# Fitting an antibody Fv to a VbhA antitoxin domain

How does an antibody grip a helical surface where carboxylates lie beside hydrophobic side chains? Burying nonpolar atoms is generally favorable, but burying a charge costs it water that a partner must replace. This is the problem posed by our target, an antitoxin VbhA domain-containing protein from Micrococcales.

Target sequence: MTLDDLLQSYAAGAVDRAQLVDELVRWNYAPQARPADELDDLLVDPPGSFADVEHALRQGLIDDALFDEVADRIEAEATA

Starting Fv: VH: QVQLTESGPGLVAPSQSLSITCTVSGFSSFVAKNHWVRQPPGKGLEWLVVIWSSGSTDYNSALKSRLSISKDNSKSQVFLKMNSLQTDDTAMYYCARGSAMYYWGQGTTLTVSS VL: DIELTQSPATLSVTPGDSVSLSCRASQSVGNNLHWYQQKSHESPRLLIKYASESISGIPSRFSGSGSGTDFTLSINSVETEDFGMYFCQQSYSSSYTFGGGTKLEIK

Predicted structure:
């Protein structure tokens, strides 16, 4: 199952909000391989990176509250 | 303890450029959004720009032509550049973090004066 | 850009009074509306997120309500430390905006 499959499952109603949040927090994201001085138009993050979650927010598949909860939980676990 | 600290030049002449830095500490992951917000003396808050974890950016539509934002994840730093400064750009400049901006720095004052 | 209109501009009260601050959006922002407090010479502080969600460490006398275009911040039994500026801010559009603010001051 890909990250996009998970996000589409949520959009289709097959996965509820709490389940999506838990999956996104635990997800093993692909690293963002990019130069420090970048032309964003010429570089694309790999599929399965956190950029996919950001893209889902911009597309309206998830809302800001869900995105913030995921981001906050990921950062809290990293600082623990 | 999460902490945001702004640093900037303090005083700049008109027509010059502003460069200010926000240093973020207390996170090892850098997935939340980072913003710049300004406040002219005695006035309200004005949102300027956001940079996402991916490096994607969104700008205050009225100021977009003069603003740029970038970051260096290895240093946990976010940078604001603003060109063609005028006296009405005099303000306190804050960095903030989160979509609902939970974390704020103490701000850095910019005065644009000859 | 989505304009946020806060009213009243100034609210003069005695400690112990209960008050309501209004924020009206020029178009629907759903629940993507947040409230901040700013005391003299301090950075803004997030009070309420997503119209009505509480924030850890913020006194329970602060509450938020509304959706769409009409939002209210309520303060039950104002305390002396509550005087200052209050701003609403929308995160619905890609260009965030703040309201003009309401000054809460001692009568």
């Amino acid at each position: 199952m890909t990250l996009d499959d998970l996000l589409q499952s949520y959009a289709a109603g097959a996965v509820d909000r709490a389940q999506l949040v838990d999956e996104l927090v635990r997800w093993n994201y692909a690293p963002q391989a990019r130069p420090a001085d970048e032309l964003d138009d010429l570089l694309v993050d790999p599929p399965g990176s956190f950029a996919d979650v950001e893209h889902a927010l911009r597309q309206g598949l998830i809302d800001d509250a869900l995105f913030d909860e995921v981001a906050d939980r990921i950062e809290a676990e990293a600082t623990a | 303890q999460v902490q945001l600290t702004e640093s900037g030049p303090g005083l700049v002449a008109p027509s010059q450029s502003l460069s200010i830095t926000c240093t973020v500490s207390g996170f090892s992951s850098f997935v939340a959004k980072n913003h710049w917000v300004r406040q002219p003396p005695g006035k309200g808050l004005e949102w300027l720009v956001v940079i996402w974890s991916s490096g994607s950016t969104d700008y205050n539509s009225a100021l977009k032509s003069r603003l740029s934002i970038s970051k260096d994840n290895s240093k946990s730093q976010v940078f604001l550049k603003m060109n063609s400064l005028q006296t009405d750009d005099t303000a306190m400049y804050y960095c903030a973090r989160g979509s609902a901006m939970y974390y704020w720095g103490q701000g850095t004052t910019l005065t644009v004066s000859s | 850009d989505i304009e946020l209109t806060q009213s009243p501009a100034t609210l003069s009260v005695t400690p112990g009074d209960s008050v309501s601050l209004s924020c009206r959006a020029s178009q629907s922002v759903g629940n993507n509306l947040h409230w901040y407090q700013q005391k003299s010479h301090e950075s803004p502080r997030l009070l309420i997120k997503y119209a009505s969600e509480s924030i850890s460490g913020i006194p329970s006398r602060f509450s938020g309500s509304g959706s769409g275009t009409d939002f209210t911040l309520s303060i039950n039994s104002v305390e002396t430390e509550d005087f200052g500026m209050y701003f609403c801010q929308q995160s619905y559009s890609s260009s965030y905006t703040f309201g003009g603010g309401t000054k809460l001051e001692i009568k």

Every structure and binding change described here is computed for the variant, not measured. Binder residues carry the prefix HC (heavy chain) or LC (light chain), and unprefixed residues belong to the target. Numbering is sequential along each chain. Each step mutates the incumbent, the best design so far, and is compared with it.

## Step 1: HC S56→D

HC S56→D leaves predicted binding essentially unchanged, and the incumbent stays. This CDR-H2 serine only grazes R58. Aspartate puts a negative charge near E54, an unfavorable pairing that has no evident net cost here.

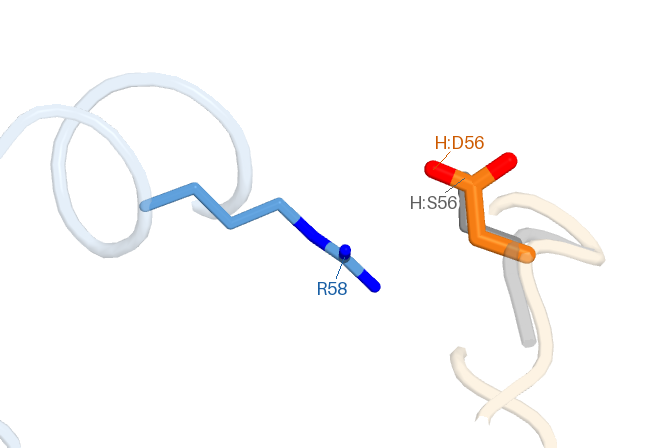
HC S56→D beside R58, with the old side chain gray, the new one orange and the target blue. Dashes in these pictures mark polar contacts in a single prediction; only those that persist from model to model count as bonds in the text.

## Step 2: HC D58→F

With HC D58→F, predicted binding is reduced, so the aspartate remains. It forms a salt bridge from CDR-H2 to the target's R58, which phenylalanine cannot do. That loss is a plausible cause, though the mutant cannot be placed reliably on the target.

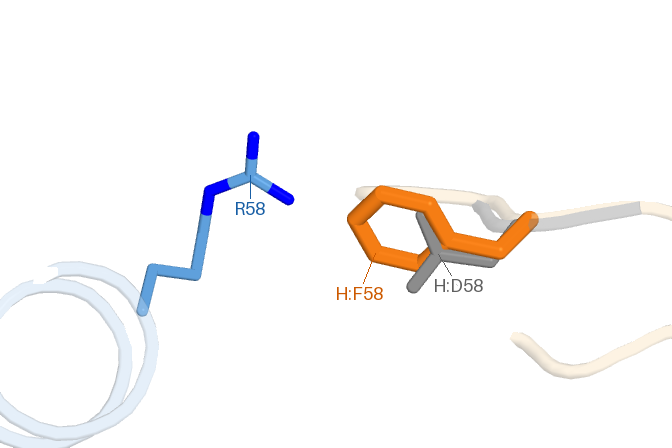
HC D58→F beside the target's R58.

## Step 3: HC F30→N

HC F30→N improves predicted binding and gives a new incumbent. In CDR-H1, the phenylalanine brushes E75, while the asparagine brushes Q32. Elsewhere, HC S99 and LC Y50 each lose a hydrogen bond to D68. These contacts do not explain the gain.

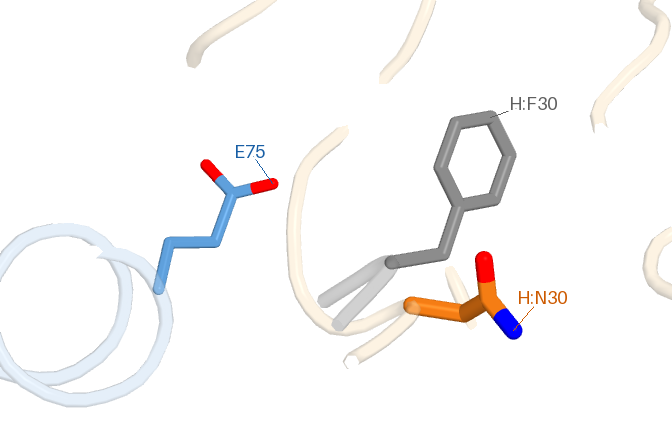
HC F30→N near E75.

## Step 4: HC S53→A and LC Y50→R

Together, HC S53→A and LC Y50→R improve predicted binding, and both are kept. In CDR-H2, HC A53 holds Q32 through a backbone hydrogen bond in place of the serine's side-chain bond, and retains the backbone bond to E54. In CDR-L2, LC Y50 lies against D64, A65 and D68 and bonds to the D64 backbone. Arginine keeps the A65 contact and forms a salt bridge with D68.

HC V2 also gains contact with T79, and HC S99 bonds to D72, while HC S28 releases A78 and HC W52 and HC D58 release R58. Charge pairing may help, but this step cannot separate the two mutations.

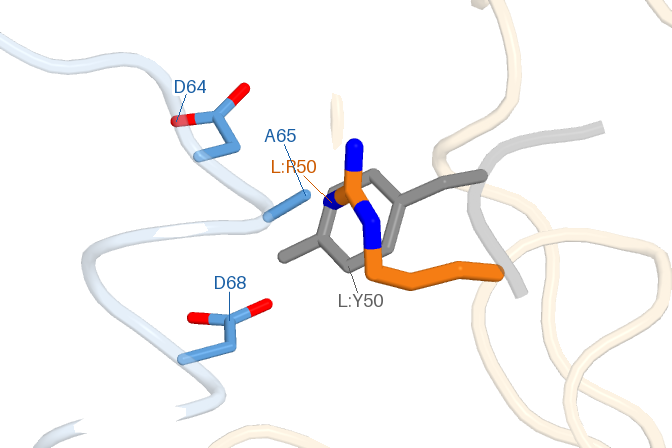
LC Y50→R with D64, A65 and D68.

## Step 5: HC A32→Y

Predicted binding is greatly reduced by HC A32→Y, which is discarded. The CDR-H1 alanine makes only marginal contact with E75, and the mutant has no dependable modelled complex. There may be too little room for an aromatic ring beside the target helix.

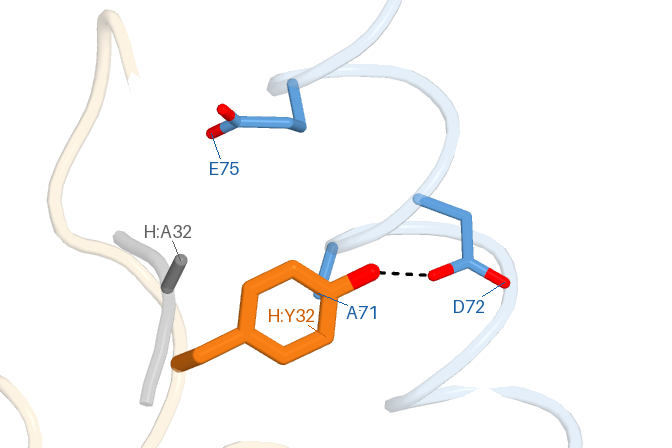
HC A32→Y with A71, D72 and E75.

## Step 6: HC S29→L and HC S99→E

The pair HC S29→L and HC S99→E sharply reduces predicted binding, and neither is kept. In the incumbent, HC S29 in CDR-H1 hydrogen-bonds to E75, while HC S99 in CDR-H3 rests against D68 and bonds to D72. The mutant's placement is uncertain. Leucine removes a hydroxyl and glutamate adds an acid among acids, so either could be responsible.

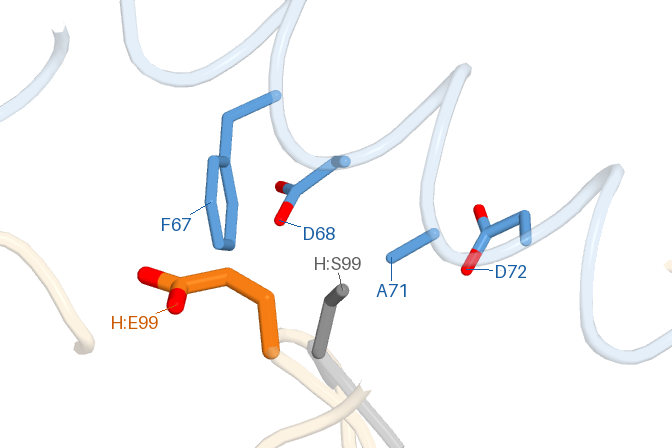
HC S99→E with F67, D68, A71 and D72.

## Step 7: LC E53→Q

LC E53→Q improves predicted binding and joins the incumbent. Neither side chain at this CDR-L2 position touches the target consistently. Glutamine keeps roughly the shape of glutamate without its charge, so the likely benefit is less long-range repulsion from an acidic target.

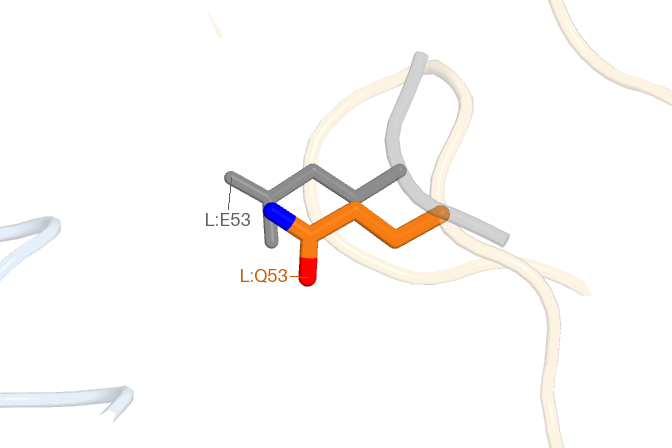
LC E53→Q, with no target residue close enough to draw.

## Step 8: HC W52→F and LC R50→Y

Combining HC W52→F with LC R50→Y greatly reduces predicted binding, and the incumbent stands. In CDR-H2, tryptophan covers E54, L57 and F67, whereas phenylalanine meets E54 and R58. The LC tyrosine recovers its packing and its bond to the D64 backbone, but gives up the salt bridges that arginine now makes with D64 and D68. Both lost hydrophobic cover and lost charge pairing could contribute.

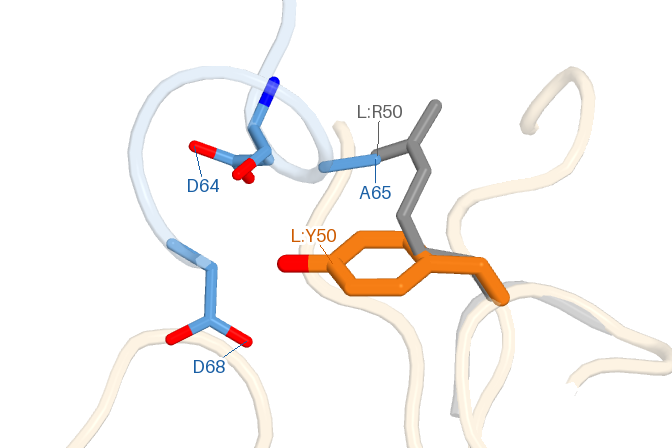
LC R50→Y with D64, A65 and D68, the old binder laid onto the new pose.

## Step 9: HC A32→Y

Tried on the incumbent that carries LC Q53, HC A32→Y again greatly reduces predicted binding and is dropped. Alanine still just skims E75, and the tyrosine variant again has no reliable placement. The repeat suggests that a residue with little contact can still have a strict size limit.

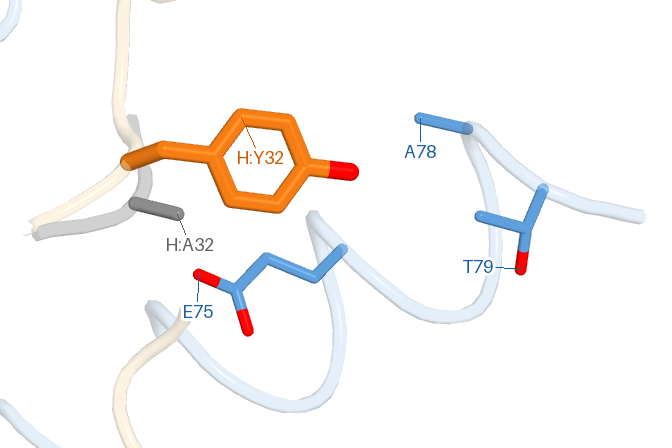
HC A32→Y with E75, A78 and T79.

## Step 10: LC R50→Y

On its own, LC R50→Y reduces predicted binding, so arginine stays. Tyrosine trades the salt bridges to D64 and D68 for packing and a bond to the D64 backbone. LC K49 picks up a salt bridge to D68 and LC N32 meets D64, but HC S99 loses its bond to D72. In this background arginine outperforms tyrosine, plausibly through its charge.

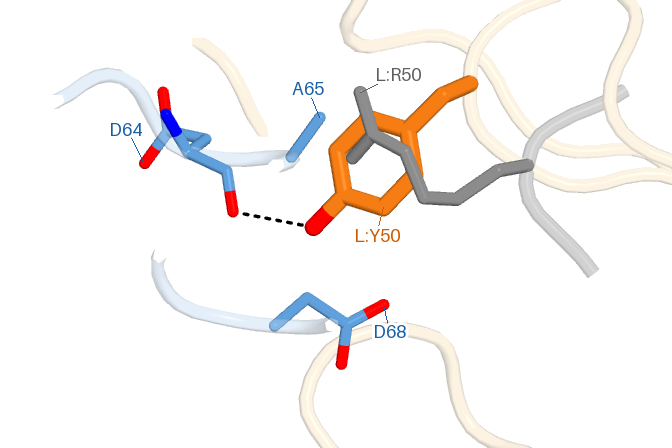
LC R50→Y facing D64, A65 and D68.

## Step 11: HC W52→F

HC W52→F alone is enough to reduce predicted binding greatly, and tryptophan is retained. Phenylalanine still reaches E54, L57 and F67, and adds R58. Among other shifts, HC S29 loses contacts with E75 and HC V2 leaves T79, while HC K33 gains a salt bridge to D68. Touching the same residues need not mean fitting equally well: the larger indole probably fills this patch better. This mutation could account for much of the loss in step 8.

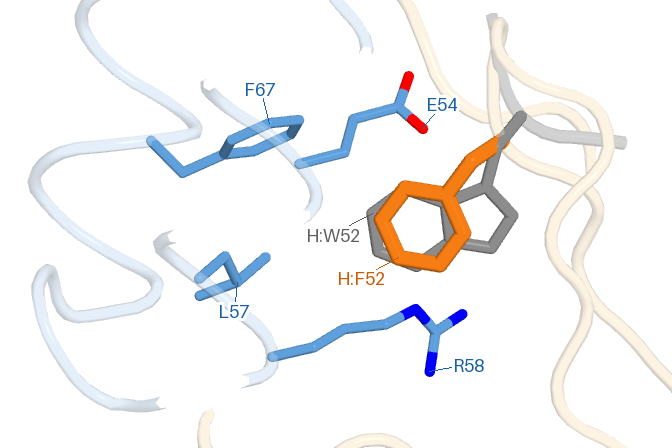
HC W52→F with E54, L57, R58 and F67.

## Step 12: HC G55→T

Predicted binding is about unchanged with HC G55→T, which is not adopted. The CDR-H2 glycine has no persistent contact, and threonine only grazes Q32, while HC S29 loses its packing against E75. The position seems to tolerate a side chain.

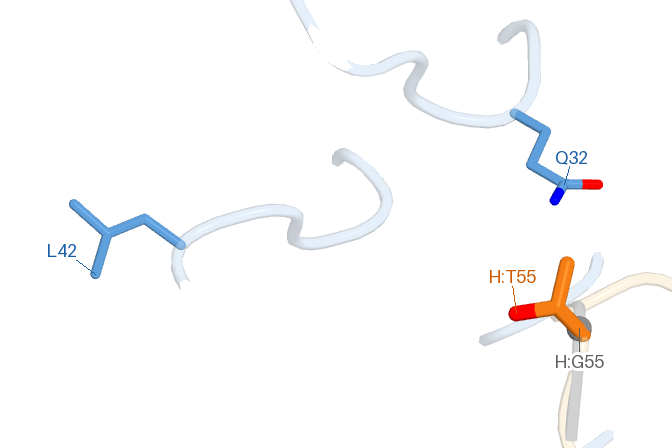
HC G55→T near Q32 and L42.

## Step 13: HC S29→H, HC K33→M, HC S54→N and HC S99→R

HC S29→H, HC K33→M, HC S54→N and HC S99→R together leave predicted binding much reduced, and all are discarded. The original serines hydrogen-bond to E75, E54 and D72, respectively, and the CDR-H1 lysine lightly touches F67 and D68. Larger residues may disrupt those close bonds, but without a trustworthy complex or separate variants, the cause remains open.

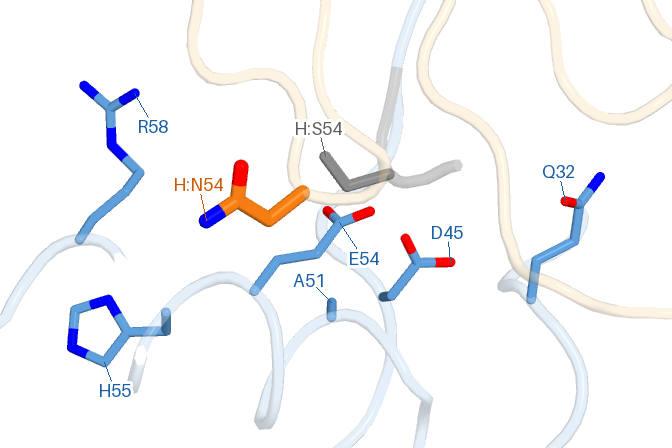
HC S54→N with nearby residues including Q32, A51 and E54.

## Step 14: HC F27→T, HC K33→Q, HC G55→K and LC R50→F

HC F27→T, HC K33→Q, HC G55→K and LC R50→F together improve predicted binding, and all enter the incumbent. In CDR-H1, HC F27 only skims A78 and T79, whereas threonine packs against E75 and hydrogen-bonds to it. HC Q33 keeps a faint contact with F67. HC K55, like the glycine, has no steady partner, though its charge may suit the acidic target. LC F50 replaces the arginine's salt bridges with packing across D64, A65 and D68.

Elsewhere, HC S28 bonds to the A78 backbone and HC N73 to Q32, while HC S29 and HC S99 lose side-chain bonds to E75 and D72. No single mutation can take the credit, but a positive charge at LC position 50 is evidently dispensable in this combination.

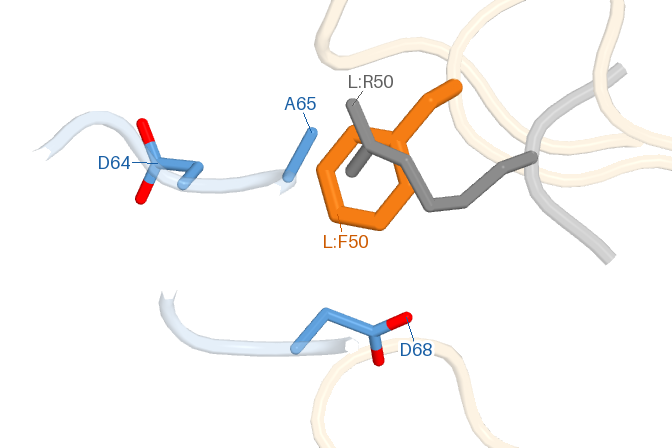
LC R50→F with D64, A65 and D68.

## Step 15: HC S99→L

HC S99→L reduces predicted binding and is not kept. Serine now only brushes D68. Leucine presses against D64 and D68, and LC N32 loses its hydrogen bond to D64. The added bulk probably shields these carboxylates from water without offering a polar partner.

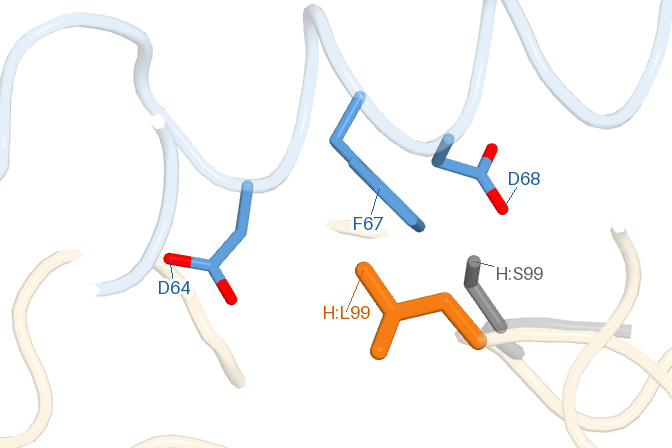
HC S99→L with D64, F67 and D68.

## The resulting design

The best design is the incumbent from step 14. Relative to the start, it carries HC F27→T, HC F30→N, HC K33→Q, HC S53→A, HC G55→K, LC Y50→F and LC E53→Q. Its predicted binding is greatly improved, and its interface is modelled with confidence.

Final Fv: VH: QVQLTESGPGLVAPSQSLSITCTVSGTSSNVAQNHWVRQPPGKGLEWLVVIWASKSTDYNSALKSRLSISKDNSKSQVFLKMNSLQTDDTAMYYCARGSAMYYWGQGTTLTVSS VL: DIELTQSPATLSVTPGDSVSLSCRASQSVGNNLHWYQQKSHESPRLLIKFASQSISGIPSRFSGSGSGTDFTLSINSVETEDFGMYFCQQSYSSSYTFGGGTKLEIK

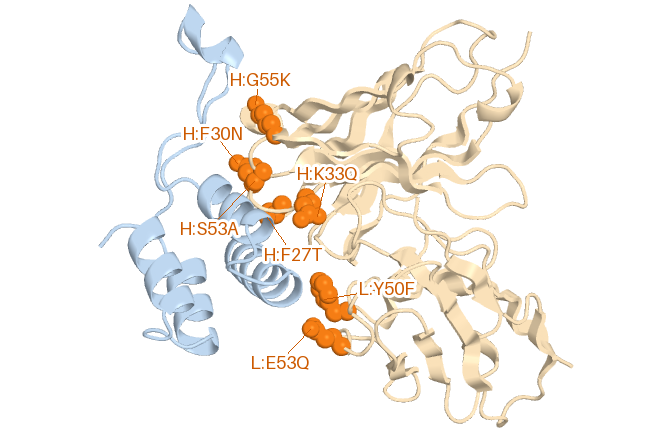
The final complex, with the target pale blue, the binder pale orange and side chains that differ from the start as orange spheres.

## What this target wants

The predictions favor a hydrophobic center ringed by polar partners. HC V31 sits against F50, A71 and I74, and the large ring of HC W52 covers E54, L57 and F67. Small residues supply hydrogen bonds: HC T27 to E75, HC S28 to A78, HC S54 to E54, and the HC A53 backbone to Q32 and E54. Positive side chains meet the acids, HC R97 pairing with E75 and LC K49 with D68 and D72, while LC N32 bonds to D64.

At LC position 50, arginine is favored over tyrosine, and phenylalanine serves alongside its accompanying mutations. At the margins, neutral amides are favored at HC position 30 and LC position 53.

The predictions argue against shrinking HC W52 to phenylalanine, enlarging HC A32 to tyrosine, and placing hydrophobic bulk beside target charges at HC positions 58 and 99.